The target is an ECF-subfamily RNA polymerase sigma-70 factor from Sphingomonadaceae, or possibly one domain of it.

Target sequence: MLETCSDSAINAENRPSSCGDEAGETKRRLVRTELAYCYQRYRSMATRRLRDEIMADDAMQTFALKALEHFEQLRDAEAVQAWLRRLFEATLIDLGTRCQRDVASGRPNAAEL

Starting antibody Fv, with heavy (HC) and light (LC) chains each numbered sequentially: VH: EVQLVESGGGLVQPGGSLRLSCAASEFTISSYAMSWVRQAPGKGLEWVSVIYDLDLTNYADSVKGRFTISRDSSKNTLYLQMNSLRAEDTAVYYCARLQGGDYFDYWGQGTLVTVSS VL: DIQMTQPPSPLFASVGDRVTITCRASQSVNNNLAWYQQKPGKAPKLLIYKASTLQSGVPSRFSGSGSETEFTLTISSLQPDDFATYYCQQYLESPTTFGQGTKVEIK

Computed backbone of the complex, before any changes:
Amino acid sequence: MLETCSDSAINAENRPSSCGDEAGETKRRLVRTELAYCYQRYRSMATRRLRDEIMADDAMQTFALKALEHFEQLRDAEAVQAWLRRLFEATLIDLGTRCQRDVASGRPNAAEL
Amino acid sequence: EVQLVESGGGLVQPGGSLRLSCAASEFTISSYAMSWVRQAPGKGLEWVSVIYDLDLTNYADSVKGRFTISRDSSKNTLYLQMNSLRAEDTAVYYCARLQGGDYFDYWGQGTLVTVSS
Amino acid sequence: DIQMTQPPSPLFASVGDRVTITCRASQSVNNNLAWYQQKPGKAPKLLIYKASTLQSGVPSRFSGSGSETEFTLTISSLQPDDFATYYCQQYLESPTTFGQGTKVEIK
Repeated sequence: MLETCSDSAINAENRPSSCGDEAGETKRRLVRTELAYCYQRYRSMATRRLRDEIMADDAMQTFALKALEHFEQLRDAEAVQAWLRRLFEATLIDLGTRCQRDVASGRPNAAEL
Repeated sequence: EVQLVESGGGLVQPGGSLRLSCAASEFTISSYAMSWVRQAPGKGLEWVSVIYDLDLTNYADSVKGRFTISRDSSKNTLYLQMNSLRAEDTAVYYCARLQGGDYFDYWGQGTLVTVSS
Repeated sequence: DIQMTQPPSPLFASVGDRVTITCRASQSVNNNLAWYQQKPGKAPKLLIYKASTLQSGVPSRFSGSGSETEFTLTISSLQPDDFATYYCQQYLESPTTFGQGTKVEIK
């Protein structure tokens, strides 16, 4: 007997969100596991590209937060590395654009760390 | 000065459990990646586990599924829960702080775990 | 996994000697390499990171060089306090791994 979210004819409310929560929890755990496994390699890439340890640490935090915020976009487990790599590249590009804007147009009066 | 003080080691039979603690002072433990590294008697250093920002955790294959790294920011303390202990887990266990998640800039003095019948 | 290999222990030396300890990685680790000193009954102490950057508080007689797969720790003039075991560590990828150690002993 197949026990899936399609059995939701019995539920009174957001039964599909319950099935989505389980699948989403599995995706979240996969993303967390892969981030932890690849952490040192991504940080090394960030440090080489940004040439600034503080910016590299900021990039890693931003990258990890975005990954954990958007984990539902992952289609399947086999795509996790490619998906994380694309997100990482986007994070570095966004950070680099922000730095160029700050230098060229004056600083946005942020209390820099 | 930065200090890390491990405790909770001792003698335990195979299959038993222990929880190691590492009290940190002069820095906030949640602000750094933290690791456990062990050294069997007369042997070299072996990485065991790491906890990064956002509580992202990783483990050596030899302990995966048996050991759990965690921390309690309110107590400024790192933990290693060790279950299903084996003779090959016998070692001095060091708590260590990572700079950038990469290398170990401060180490505790270690706590000895002996797993023996 | 990336294997780190150090020369056989012990390495015998006298106070005042220039001591060179090597470390080889089974594949490139770029400059993601650290060196540690450990004395009997004590925790390891960080000496060098990024292959060549000296940790704050470490005497300047210590230096590191190399990249990719071949790395060297040099003690320019060995002091009595330097008789210890030295470990290299790669931190490019998980699992982070150490060499087996090179013990520097009095000749």

Every structure and binding change below is a computer prediction, not a measurement.

Which direction does the predicted affinity move with LC Y91D? Sharply downward. In the starting design, our first working design, LC Tyr91 only grazes the target's Gln40, yet with aspartate there the complex cannot be modelled reliably. So slight a contact does not explain the loss; the ring may help support the binder's own loops.

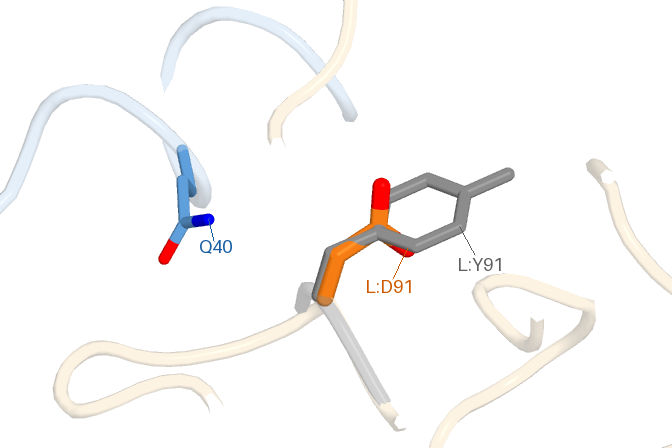
LC Y91D laid onto the earlier design's pose near Gln40, with the old side chain gray, the new one orange and target residues blue. The close-ups each come from a single predicted structure, whose polar contacts are dashed; only those that persist from model to model count as bonds in the text.

Weaker or stronger: the modelled binding with LC N30R? Much weaker, with no dependable placement on the target. LC Asn30 sits at the fringe of the interface, brushing the target's Arg48. Arginine here would bring one positive charge toward another, so repulsion is a plausible cause.

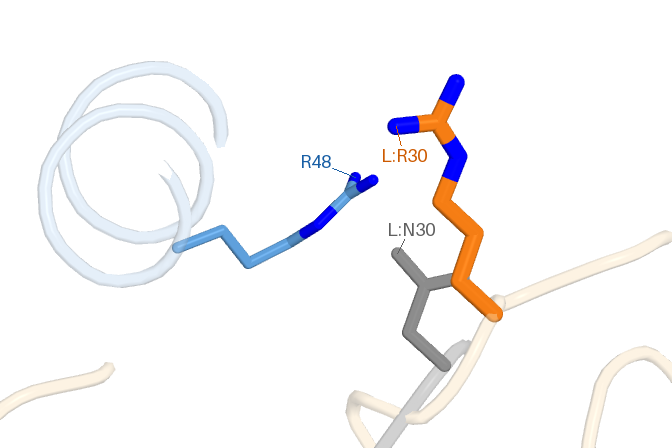
LC N30R beside the target's Arg48.

Is HC L56Y + LC S94H predicted to make a better binder? No, a far worse one. HC Leu56 normally rests against the target's Arg32 and Leu35, and LC Ser94 against its Tyr37. Both replacements add rings that may crowd these sites, but the variant has no trustworthy pose, and neither edit can be singled out.

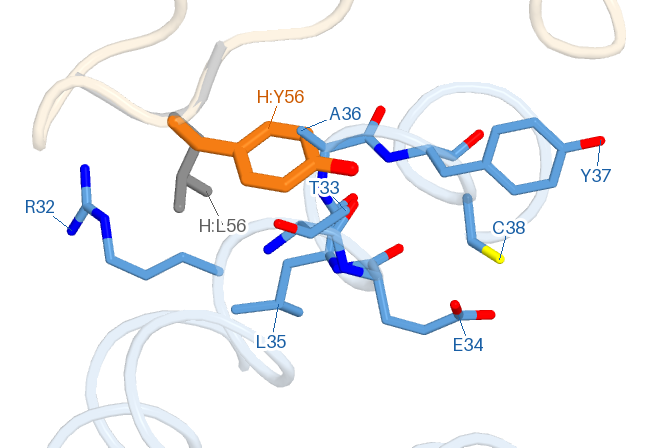
HC L56Y laid onto the earlier design's pose, alongside target residues Arg32 through Cys38.

Which way does the computed affinity go with HC G100S? Steeply downward, and the binding geometry becomes uncertain. HC Gly100, in CDR-H3, hydrogen-bonds through its backbone to the target's Arg43. Glycine allows backbone angles that other residues find costly, and this loop may benefit from that freedom.

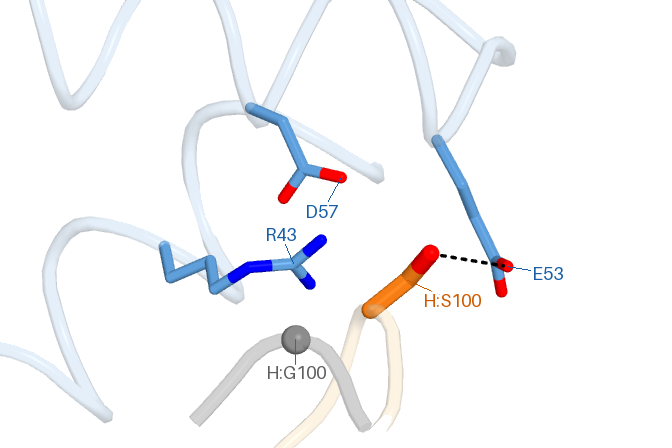
HC G100S with the target's Arg43, Glu53 and Asp57.

Is predicted binding weaker or stronger with HC N58A? Stronger. HC Asn58, in CDR-H2, makes only glancing contact with the target's Ala36 and Tyr37. Alanine nestles against Ala36, and the binder settles into a different position. A small nonpolar group probably suits this spot better than an amide that forms no hydrogen bond to the target. The edit joins the working design.

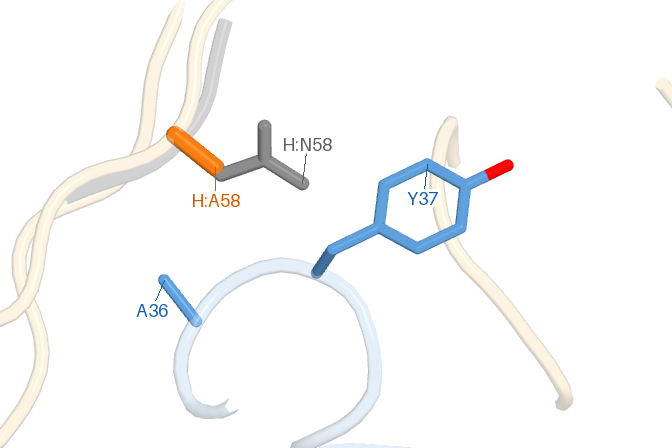
HC N58A next to the target's Ala36 and Tyr37.

Does HC T57G + LC Y91F improve the modelled binding? No, it worsens it. HC Gly57 skims the target's Ala36 just as threonine did. LC Phe91 gains a backbone hydrogen bond to the target's Gln40, and HC Leu56 reaches its Tyr39. However, two hydrogen bonds disappear: HC Asp53 to the target's Gln61, and the backbone link from LC Leu92 to its Arg41. Those losses may outweigh the gains, though either edit could be responsible. Neither is kept from this round.

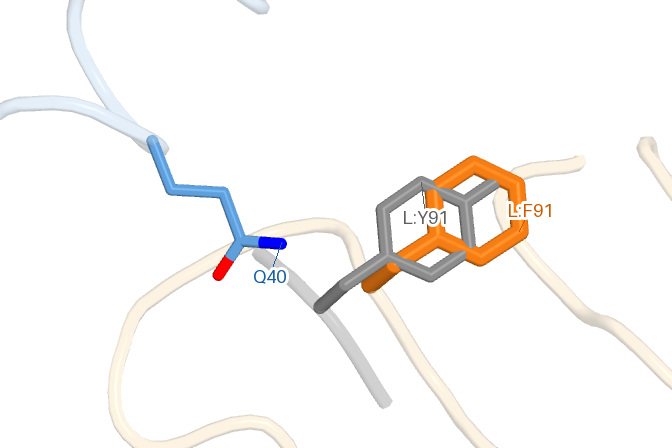
LC Y91F near the target's Gln40.

Where does the predicted affinity head with HC D53H + LC Y91F? Upward. HC Asp53 offered a hydrogen bond to the target's Gln61; histidine instead hydrogen-bonds to the target's Tyr39 and lies against both residues. Its ring can supply a polar partner and a flat contact surface together. LC Phe91, like the tyrosine, scarcely meets the target's Gln40.

Elsewhere, LC Glu93 fits more closely against the target's Arg41, while LC Lys50 comes near the like charge of its Arg43. The histidine contacts are an appealing explanation, but neither edit is tested alone. Both enter the working design.

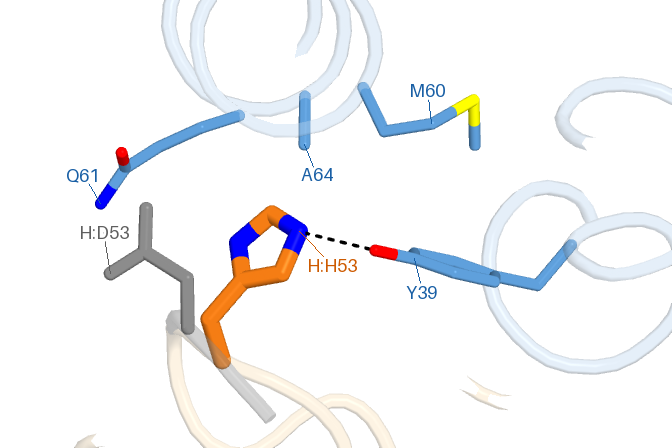
HC D53H among the target's Tyr39, Met60, Gln61 and Ala64.

Weaker or stronger: the computed binding with HC L56I + HC G100S? Weaker. HC Ile56 keeps leucine's contacts with the target's Leu35 and Ala36 but trades Arg32 for Leu68. HC Ser100 leans on the target's Arg43 and hydrogen-bonds to it and to Asp57, where glycine had a backbone bond to Arg43 alone. These added contacts do not account for a decline. Serine's earlier result makes it a suspect, though isoleucine may contribute.

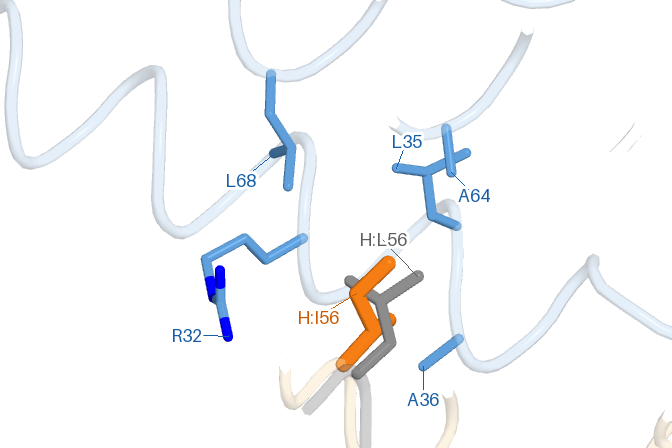
HC L56I with the target's Arg32, Leu35, Ala36, Ala64 and Leu68.

Should we expect a better binder from HC L54D + LC L92D? No, a much worse one, for which no reliable complex emerges. HC Leu54 lies on a nonpolar helical patch formed by the target's Ala64, Leu65 and Leu68, with its backbone bonded to Arg32. LC Leu92 rests along the target's Arg41, and their backbones share a hydrogen bond. Aspartate removes hydrophobic surface at both sites, a likely cost that cannot be divided between the edits.

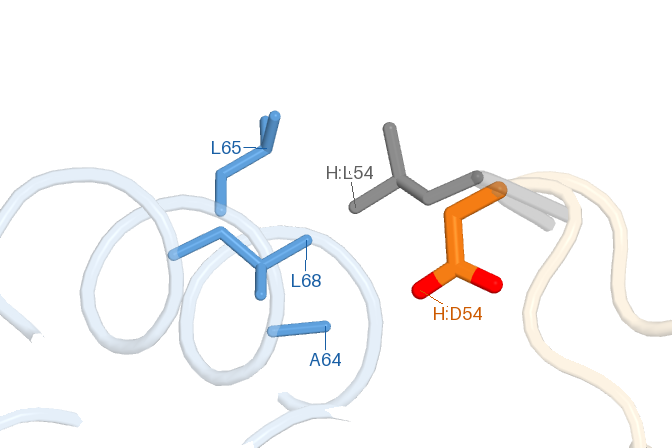
HC L54D laid onto the earlier design's pose, facing the target's Ala64, Leu65 and Leu68.

Which direction does the modelled affinity move with HC L54N? Far downward. Asparagine is close to leucine in size but polar, and it makes only faint contact with the target's Tyr39 and Ala64. The hold on Leu65 and Leu68 goes, along with the backbone bond to Arg32. The binder moves, HC His53 loses its grip on the target's Tyr39, and LC Glu93 loosens against its Arg41. This single edit suggests that HC Leu54 is a hydrophobic anchor that also positions its neighbors.

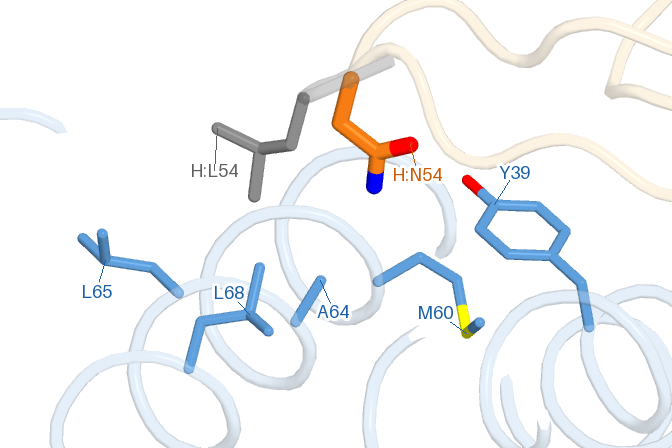
HC L54N with the target's Tyr39, Met60, Ala64, Leu65 and Leu68.

Is binding expected to be weaker or stronger with LC N32Y + LC E93D? Much weaker. LC Asn32 hydrogen-bonds to the target's Ser44; tyrosine presses against that residue and bonds to its backbone. LC Asp93 keeps the salt bridge to the target's Arg41 but loses the close fit of the longer glutamate. The binder repositions, and even relief of the like-charge approach between LC Lys50 and the target's Arg43 does not compensate. The bulkier ring, the shorter acid or both may be at fault.

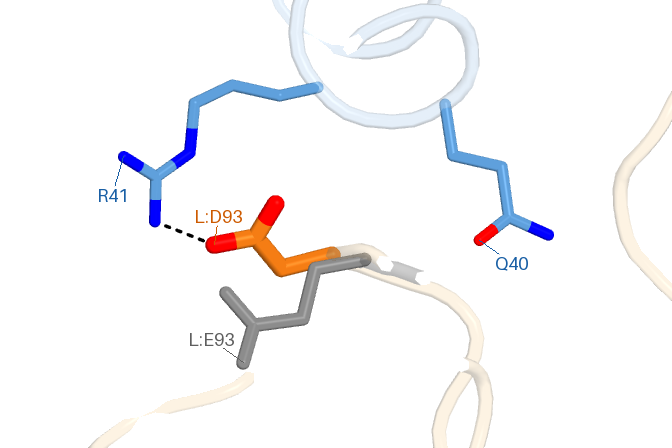
LC E93D beside the target's Gln40 and Arg41.

Does HC Y59D + LC N30S make a better binder in the prediction? No, it is about the same. HC Asp59 keeps tyrosine's hydrogen bond to the target's Tyr37, which is made through the binder's backbone. LC Ser30 has no lasting contact with the target, but asparagine only brushed Arg48, so there is little to lose. The working design stays as it is.

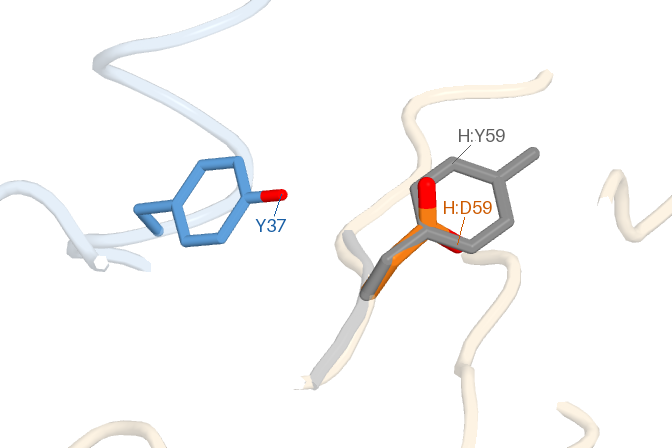
HC Y59D near the target's Tyr37.

Which way does the predicted affinity move with HC Y59G? Essentially nowhere, and the edit is not adopted. Even with the side chain gone, the backbone hydrogen bond to the target's Tyr37 survives. Tyrosine, aspartate and glycine all make it, which suggests that the main chain does the work at this position.

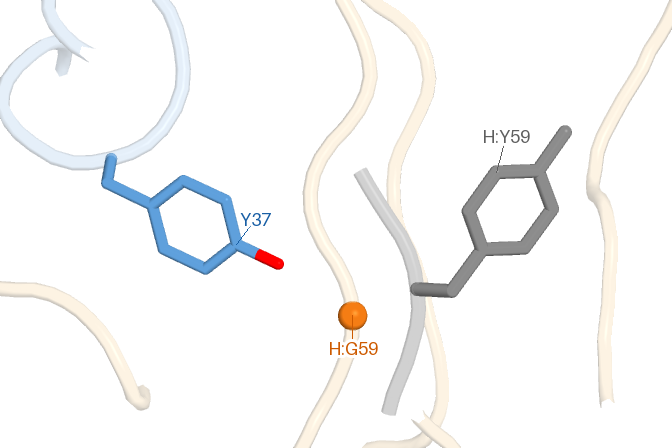
HC Y59G and the target's Tyr37.

Weaker or stronger: the modelled binding with HC D55Q? Weaker. Glutamine preserves the backbone hydrogen bond to the target's Arg32, but neighboring HC Leu56 loses contact with the target's Ala36. Aspartate may help shape this CDR-H2 turn, or its negative charge may complement Arg32, although no salt bridge is seen.

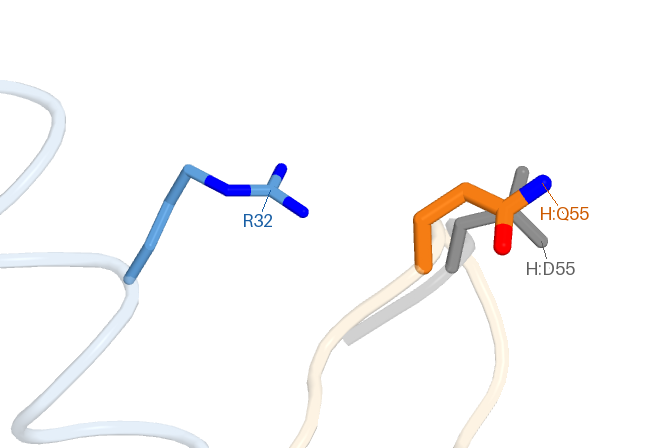
HC D55Q beside the target's Arg32.

Is LC S94K predicted to improve the binder? No, it makes it worse. Lysine retains serine's contact with the target's Tyr37 and adds hydrogen bonds to its Gln40 and the backbone of its Ala36. Meanwhile, HC Gly101 loses its own backbone bond to Gln40. The long, charged side chain may be competing for a partner that CDR-H3 already uses.

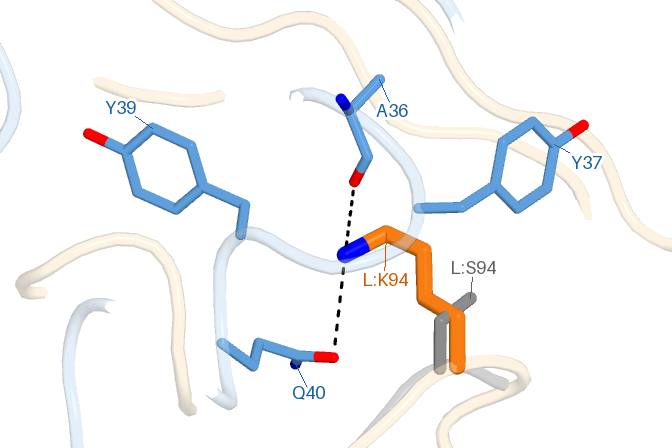
LC S94K with the target's Ala36, Tyr37, Tyr39 and Gln40.

Where does the computed affinity go with HC Y52E? A long way downward, leaving no credible pose. HC Tyr52 lays its ring against the target's Ala36 and Tyr39. Glutamate lacks that flat surface and would put a charge against uncharged residues, probably a poor exchange.

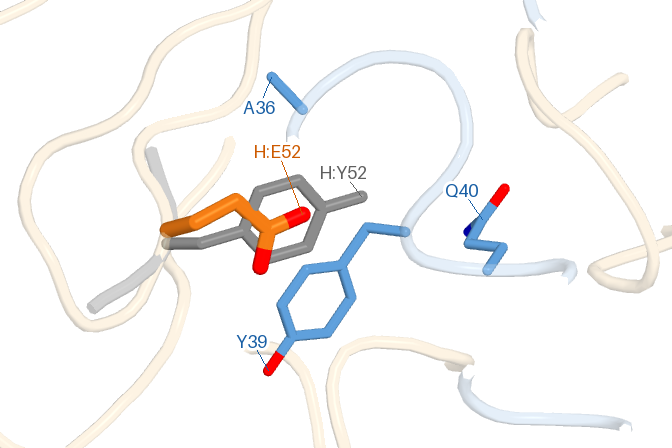
HC Y52E laid onto the earlier design's pose, near the target's Ala36, Tyr39 and Gln40.

Is predicted binding weaker or stronger with HC Y52W + HC D102W? Far weaker. HC Trp52 still covers the target's Ala36 and Tyr39, and adds contact with Gln40 and a hydrogen bond to the Ala36 backbone. HC Trp102 also meets the target's Gln40, bonding through its own backbone, but gives up aspartate's salt bridge to Arg43. HC Leu56 reaches the target's Tyr39, while HC His53 loses its hold on both Tyr39 and Gln61. Crowding and the missing salt bridge are both plausible causes, and the pair does not separate them.

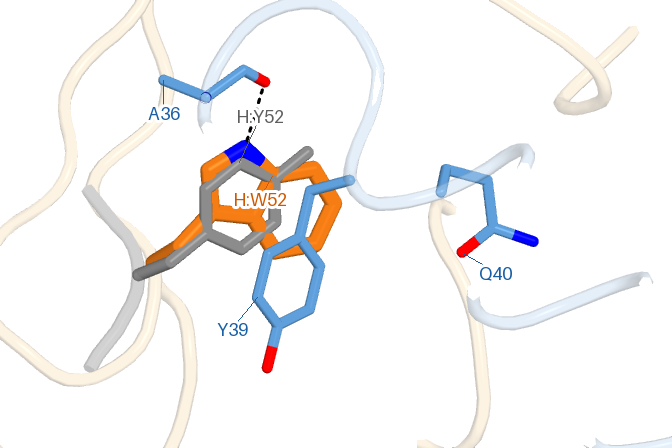
HC Y52W against the target's Ala36, Tyr39 and Gln40.

The best design overall carries HC D53H + HC N58A + LC Y91F. It has a confidently modelled interface and is predicted to bind far better than the starting antibody.

Final sequence: VH: EVQLVESGGGLVQPGGSLRLSCAASEFTISSYAMSWVRQAPGKGLEWVSVIYHLDLTAYADSVKGRFTISRDSSKNTLYLQMNSLRAEDTAVYYCARLQGGDYFDYWGQGTLVTVSS VL: DIQMTQPPSPLFASVGDRVTITCRASQSVNNNLAWYQQKPGKAPKLLIYKASTLQSGVPSRFSGSGSETEFTLTISSLQPDDFATYYCQQFLESPTTFGQGTKVEIK

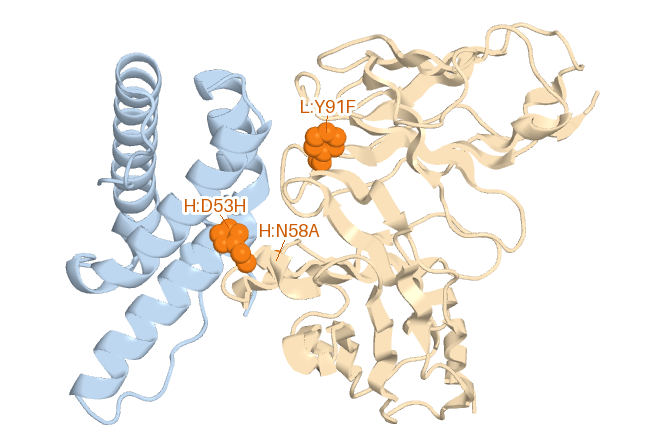
The whole final complex, with the target pale blue, the binder pale orange and the side chains that differ from the start as orange spheres.

What does this target want from a binder? The predictions favor a closely fitting CDR-H2. HC Leu54 supplies a hydrophobic side chain for the target's Ala64, Leu65 and Leu68, and HC Tyr52 a ring for its Ala36 and Tyr39. HC Leu56 covers the target's Arg32, Leu35 and Ala36, while small, nonpolar HC Ala58 fits against its Ala36 and Tyr37. Aspartate is preferred to glutamine at HC position 55. HC His53, spanning the target's Tyr39 and Gln61, is favored together with LC Phe91.

Around that core, the favored design matches charges: HC Asp102 with the target's Arg43, LC Glu93 with its Arg41, and LC Lys50 with its Glu53. HC Gly100, HC Gly101 and LC Leu92 contribute backbone hydrogen bonds, LC Asn32 bonds to the target's Ser44, and compact LC Ser94 meets its Tyr37. HC position 59 tolerates very different side chains.

The predictions argue against polar replacements for HC Leu54, acids at HC position 52 or LC position 91, serine at HC position 100, arginine at LC position 30 and lysine at LC position 94. Above all, they favor edits that preserve the existing fit, since several variants gain hydrogen bonds and are still expected to bind less well.